# Fitting a helical minibinder to fructoselysine-6-P-deglycase

This site on bacterial fructoselysine-6-P-deglycase poses a problem of mixed chemistry. Aromatic and aliphatic side chains line a largely helical surface, with charged and polar groups between and around them. A binder has to cover the greasy parts without leaving polar groups stranded away from water.

Target sequence: MRSVIWYAPGKKKGRQLGELASQWPMIYTVAAGPLRPLGYKEGIVTLMEFTWTHGCVIESGEFRHGPLEIVEPGVPFLFLLGNDESRHTTERAINFVKQRTDNVIVIDYAEISQGLHPWLAPFLMFVPMEWLCYYLSIYKDHNPDERRYYGGLVEY

The starting minibinder has two helices and an acidic tail: METRHEELFKEYEGKFKEKLKEKAEKRVEFLQKYYGMSTEEAEKLFKRMMKVNEEMIDEDDDN

Modelled complex:
């Protein structure tokens, strides 16, 4: 499985995955439970601000209720895999997707947590997400601090 | 003269690291305040979380 990448903690893996993902026209971010707000913040806000990459967020428990239909070869997915009771819903989505596309990134809190409680996932998993988005911007030759509109540059 | 893009972006990396450390600190402080933990419990949790965060932030300075 060439494209399914289990994220190891740290900056180095973020660089590797950012280079890979820089080739993708968009990314579906999938999350459940305590990671739902992080999925939006990082998979929409950070991704779009740093990299100007199109993004969409899917709730893992709802994946089988419509979203599964868009899975096909080449469609890219980023899974935020928690270690709380909702973990199995994200694992089901991962198992479905990985059989149908090679463009899959999984960031697994179980590999990051060092025994910290599952509810703390959003406060730790944002770091690898931010490194991923930073390096994605680098490999797209885009300054992650550049803005066209945000911060009062234009009237809104 | 053209060089690798990574040389140009290395300057941005240092600034990004600083911002990321600040974000990590603020998030941990928010958690302490939100959950109303005792000072001793909060200090232990804060140190543990920050250690994990800093390992991921500084793991490989790659130069």

All structures and binding effects here come from computation, and none is an experimental measurement. Each mutant is built from the current lead and compared with it. Substitutions are always in the binder.

## The second helix and the start of the first

Think of p.Arg48Lys as a neutral substitution for predicted binding. In the second helix, either side chain hydrogen-bonds to the backbone of target Gln114 and touches Leu116, and lysine also leans on Gln114. Either long cation apparently serves, even though a distant salt bridge disappears. The starting design remains the lead.

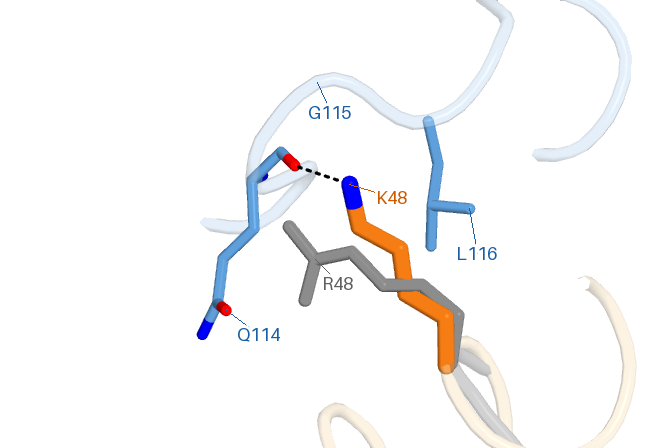
Position 48, p.Arg48Lys, beside target Gln114 and Leu116, with the old side chain gray, the new one orange and target residues blue. Dashes in these pictures mark polar contacts in a single prediction; the text goes by what most predictions agree on, which may be fewer bonds.

p.Leu8Met leaves the binder with stronger predicted binding. Leucine, early in the first helix, has no stable partner, whereas methionine reaches target Ile138 and Asp141. Its longer, unbranched chain plausibly spans a gap that leucine cannot. This becomes the current lead.

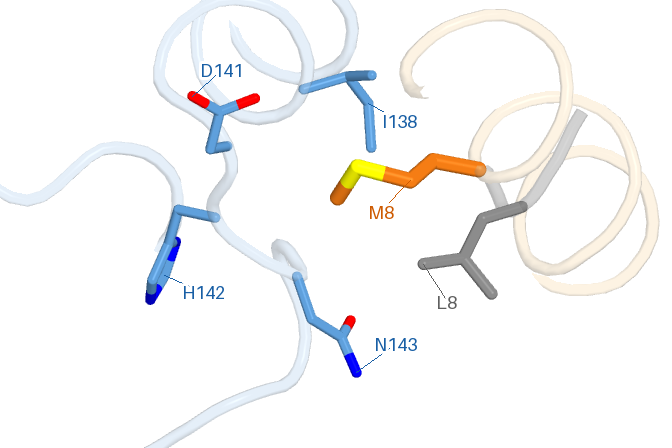
p.Leu8Met near target Ile138, Asp141, His142 and Asn143.

## The aromatic patch and the tail

p.Glu13Gly seems to diminish affinity in the model. The first-helix glutamate forms a salt bridge with target Lys11, hydrogen-bonds to Tyr135 and lies against Trp131 and Tyr134. Glycine retains only the backbone hydrogen bond to Tyr134. Those lost contacts, and glycine's weak helix propensity, may explain the cost in this background. Glu13 stays.

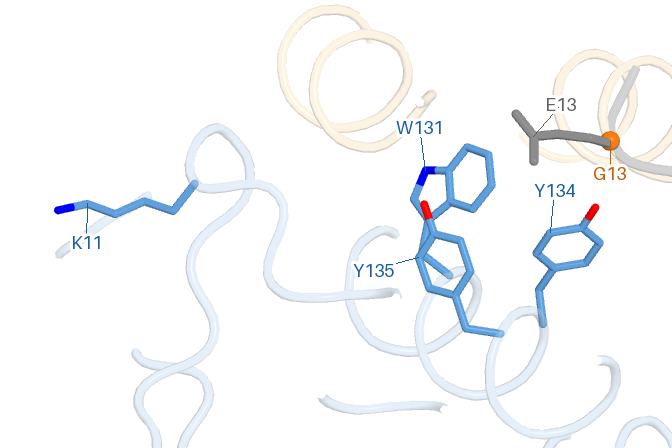
p.Glu13Gly with target Lys11, Trp131, Tyr134 and Tyr135.

p.Phe16Tyr/p.Lys17Ser/p.Glu59Arg probably impairs binding, as computed. In the first helix, Phe16 nestles among target Phe50, Glu130, Trp131 and Tyr134, but tyrosine meets only the last two. Ser17 still touches Trp131 and removes a positive charge near target Lys11. In the tail, Arg59 loses target Lys12 and hydrogen-bonds to the Pro9 backbone. This mutant alone cannot apportion blame, and it is dropped.

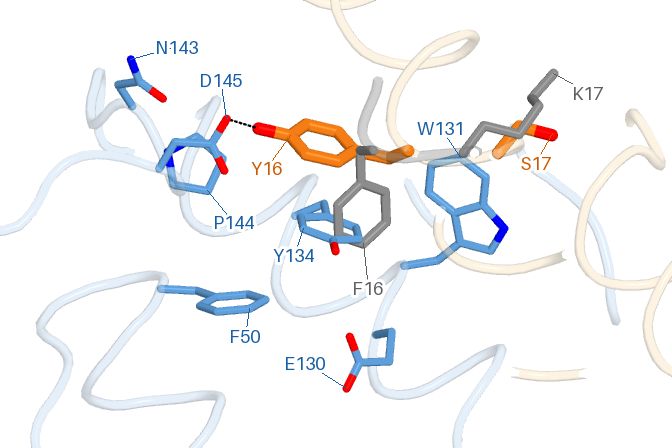
p.Phe16Tyr/p.Lys17Ser near target Phe50, Glu130, Trp131 and Tyr134.

In the p.Phe16Lys mutant, the modelled association is weaker than in the current lead. Lysine gains a salt bridge to target Glu130 and still touches Trp131 and Tyr134, but loses Phe50. An ion pair seems a poor exchange for a flat ring among aromatic neighbours, so Phe16 stays.

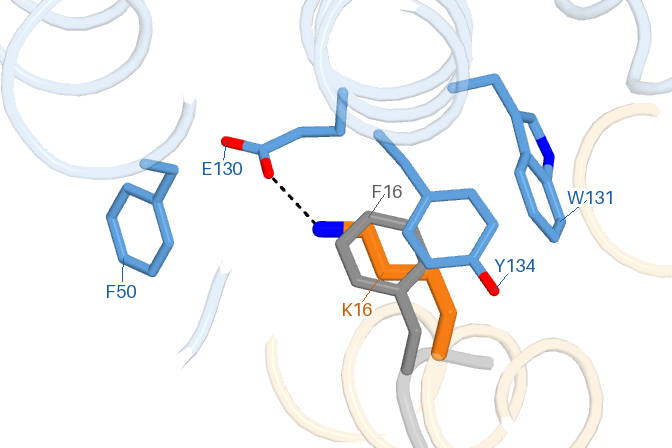
p.Phe16Lys among target Phe50, Glu130, Trp131 and Tyr134.

With p.Glu59Asp in place, the binder plausibly binds about as well, by prediction. The shorter tail residue keeps contact with target Gly10 but gives up Lys12 and the hydrogen bonds to the Lys11 and Lys12 backbone. Such loop-to-loop contacts may contribute little. The lead is unchanged.

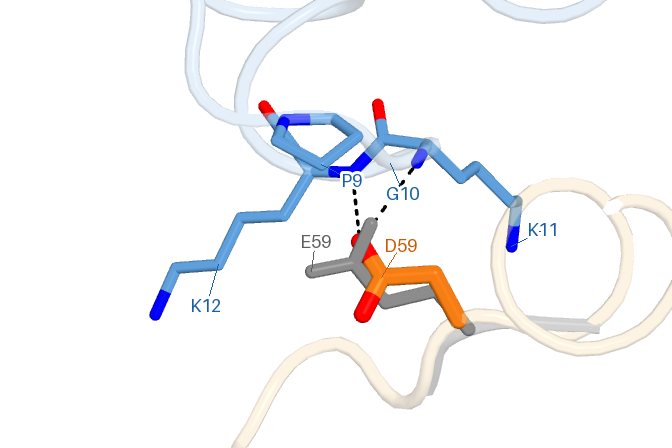
p.Glu59Asp beside the target loop from Pro9 to Lys12.

Think of p.Tyr12Phe as making no real difference to computed binding. This first-helix ring still meets target Asn143, though it no longer touches Ile138. The hydroxyl has no hydrogen bond to the target in the lead, which may be why it is expendable. Tyr12 is retained.

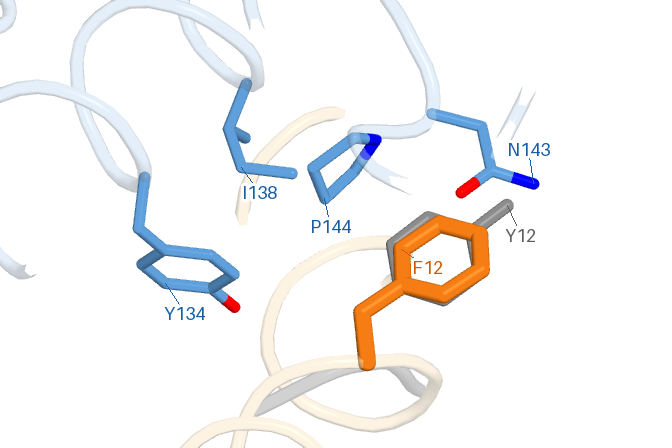
p.Tyr12Phe near target Tyr134, Ile138, Asn143 and Pro144.

## Along the hydrophobic strip

p.Leu45Asn leaves the binder weaker in the prediction. Leu45, in the second helix, only grazes target Leu116 and Leu120, and asparagine grazes just Leu116. Such faint contacts hardly explain the result. Asparagine may instead unsettle the helix or the binder's own core. Leucine stays.

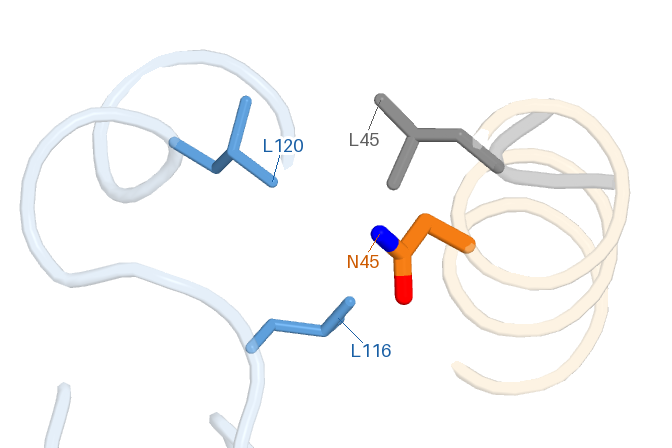
p.Leu45Asn near target Leu116 and Leu120.

p.Leu20Met seems to lower modelled affinity. Midway along the first helix, leucine sits against target Phe126, Glu130 and Trp131. Methionine swaps Phe126 for Val127, while binder Glu13 loses its packing against Trp131 and Tyr134. The branched shape may seat the helix better here, and Leu20 is kept.

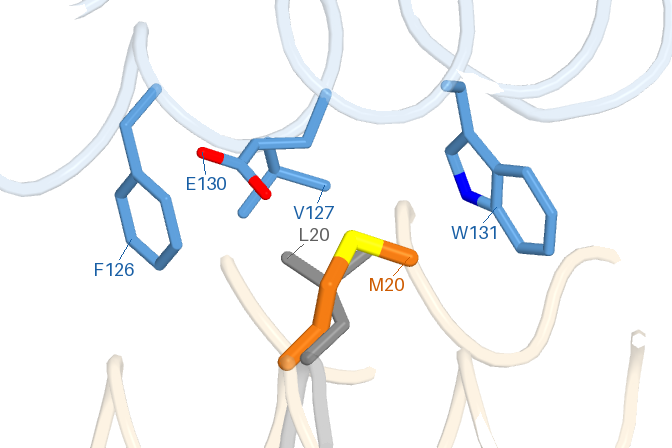
p.Leu20Met with target Phe126, Val127, Glu130 and Trp131.

## The aromatic patch and its bordering loops

p.Phe16Tyr on its own probably impairs predicted binding. The ring keeps target Phe50 and Tyr134, reaches Pro144 and hydrogen-bonds to both the side chain and backbone of Asp145. However, it leaves Glu130 and Trp131. Accommodating the hydroxyl apparently shifts the ring from its seat, and the new bonds do not compensate. Phe16 remains.

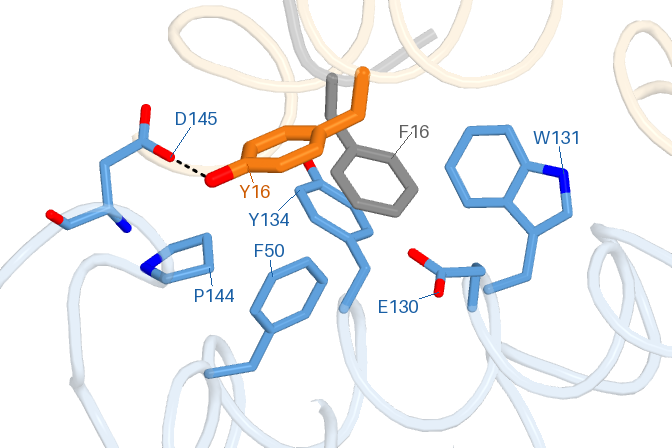
p.Phe16Tyr with target Phe50, Glu130, Trp131, Tyr134, Pro144 and Asp145.

In the p.Asp58Lys mutant, binding is predicted to be stronger than in the current lead. Aspartate in the tail has no lasting target contact, while lysine makes a backbone-to-backbone hydrogen bond with target Lys11. That bond needs no particular side chain, so the benefit may be indirect, perhaps from easing repulsion within the acidic tail. Elsewhere, binder Phe9, Met37 and Lys44 gain contacts with target Tyr134, Leu120 and Leu116, respectively. This is the new lead.

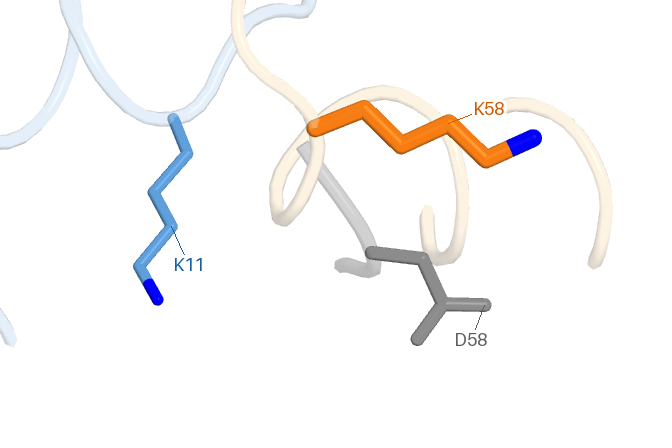
p.Asp58Lys beside target Lys11, with the old binder laid onto the new pose.

## Across both helices and the tail

With p.His5Pro/p.Ala24Leu/p.Asn53Gln, the binder is expected to hold the target better. Near the start of the first helix, Pro5 keeps histidine's contact with target Tyr139 but loses Ile138 and a hydrogen bond to Asp141. Further along, Leu24 rests on target Phe126 and Val127, where alanine only brushes Phe126. In the second helix, Gln53 touches and hydrogen-bonds to target Trp131 just as asparagine does. Fuller hydrophobic cover at 24 is a tempting explanation, but no mutant isolates it. All three enter the lead.

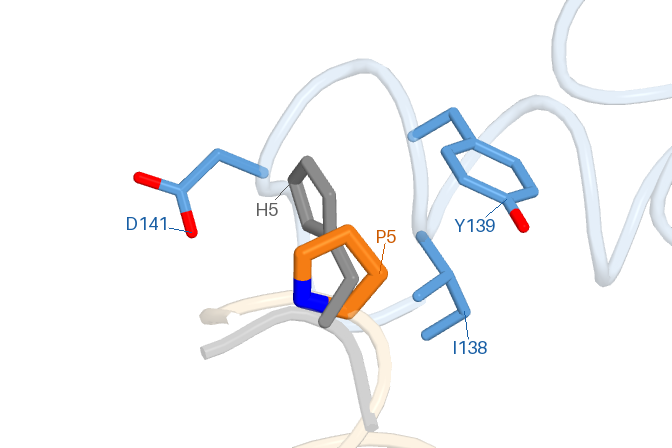
p.His5Pro near target Ile138, Tyr139 and Asp141.

Think of p.Glu59Asp, in this newer background, as neutral for predicted binding. Glutamate now pairs with target Arg15, and aspartate pairs with Lys11 instead. A mobile tail beside several basic residues can presumably find either partner. The lead keeps Glu59.

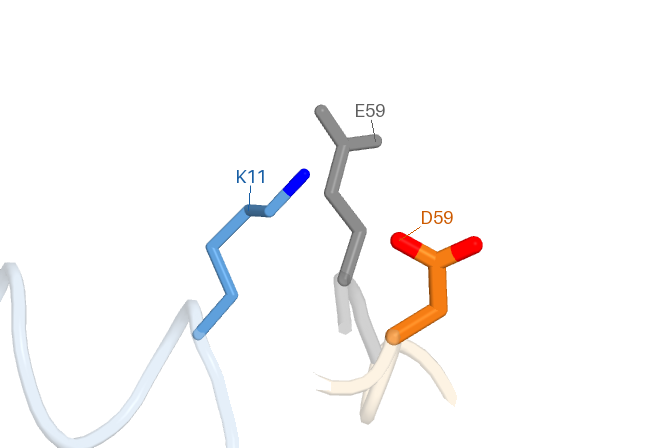
p.Glu59Asp beside target Lys11, with the old binder laid onto the new pose.

p.Glu13Gly/p.Arg27Ser/p.Ile57Ser leaves predicted binding about as good as before. Gly13 again keeps only the backbone bond to target Tyr134, surrendering a salt bridge, now with Arg15, and the other side-chain contacts. Ser27, in the first helix, loses target Phe126 and just skims Phe123. Ser57, ending the second helix, still touches target Trp131, and its backbone gains a hydrogen bond to Tyr135, as does that of binder Met56. These gains might offset the losses, or Glu13 may matter less in this lead. None of the three is adopted.

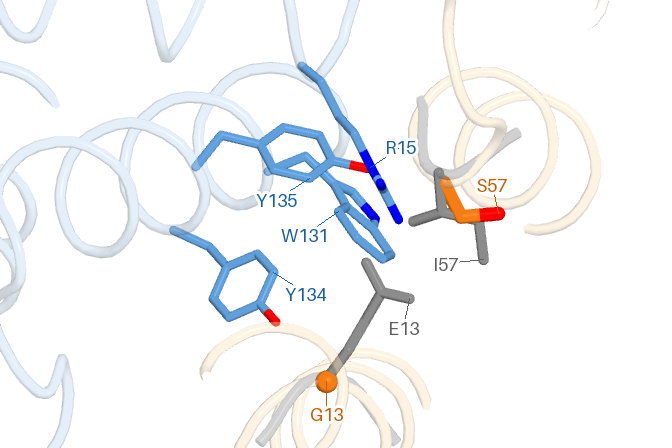
p.Glu13Gly/p.Ile57Ser with target Arg15, Trp131, Tyr134 and Tyr135.

## The nonpolar contact surface

p.Leu31Val/p.Tyr35Gln/p.Met49Gly seems to reduce computed affinity. In the first helix, Val31 preserves contact with target Phe123, and neither residue at 35 engages the target steadily. In the second, Met49 covers target Phe123, Leu124 and Val127, whereas glycine scarcely reaches the last two. Losing that cover is the likeliest cause, though it is not tested separately. The lead stands.

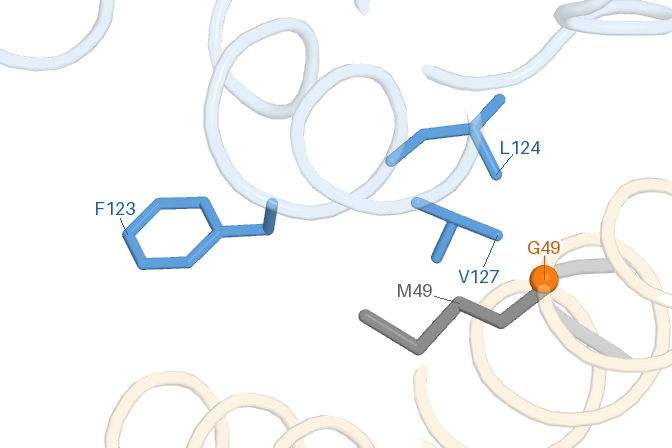
p.Met49Gly over target Phe123, Leu124 and Val127.

p.Phe16Leu probably weakens binding, according to the model. Leucine keeps target Trp131 and Tyr134 but misses Phe50 and Glu130, so hydrophobicity alone appears insufficient. Like lysine and tyrosine, it fails to hold all four of phenylalanine's partners together. Phe16 is retained.

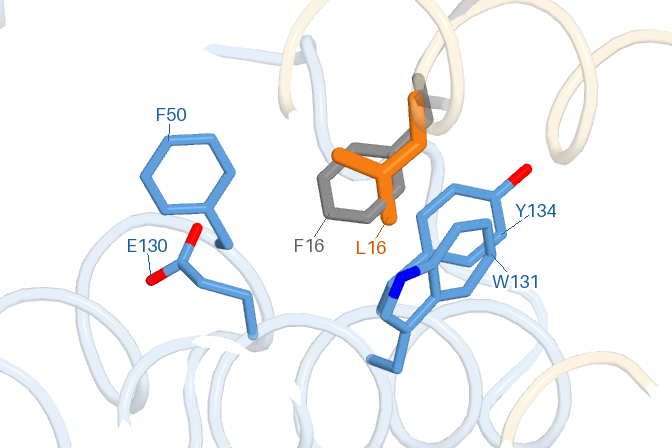
p.Phe16Leu among target Phe50, Glu130, Trp131 and Tyr134.

## What this target wants from a binder

The best design carries p.His5Pro/p.Leu8Met/p.Ala24Leu/p.Asn53Gln/p.Asp58Lys. Its predicted binding is far better than that of the starting design, and its interface is modelled with confidence.

Final sequence: METRPEEMFKEYEGKFKEKLKEKLEKRVEFLQKYYGMSTEEAEKLFKRMMKVQEEMIKEDDDN

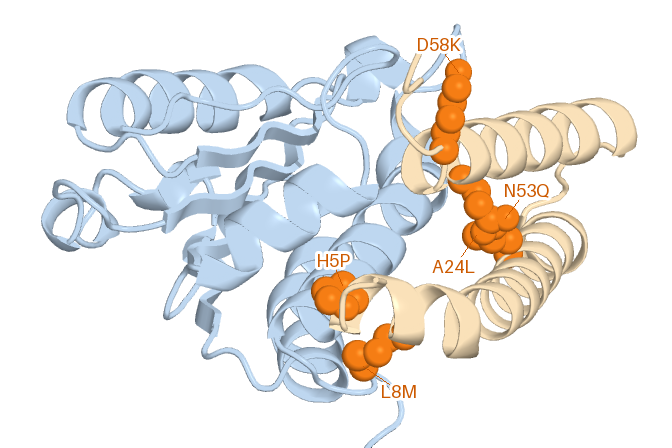
The final complex, with the target pale blue, the binder pale orange and side chains that differ from the start shown as orange spheres.

The predictions favor close nonpolar cover of the target's helical face. The clearest preference is for phenylalanine at binder position 16, among target Phe50, Glu130, Trp131 and Tyr134. Branched leucine suits position 20, and methionine's reach suits position 8, beside target Ile138. Binder Leu24 and Met49 cover the strip from target Phe123 to Val127, although their support comes only from combined substitutions. Leucine is also preferred to asparagine at 45, despite little direct contact.

Polar positions look more forgiving. Binder position 48 accepts arginine or lysine, and 59 accepts either acid. Lysine is favored over aspartate at 58, even though it has no steady target contact in the final model. Glu13, which bonds to target Arg15 and Tyr135, is worth keeping, though its value may depend on the background.

The predictions argue against removing side chains over the hydrophobic strip or reshaping the residues at 16 and 20. Above all, they disfavor trading a well-seated aromatic ring for an extra salt bridge or hydrogen bond.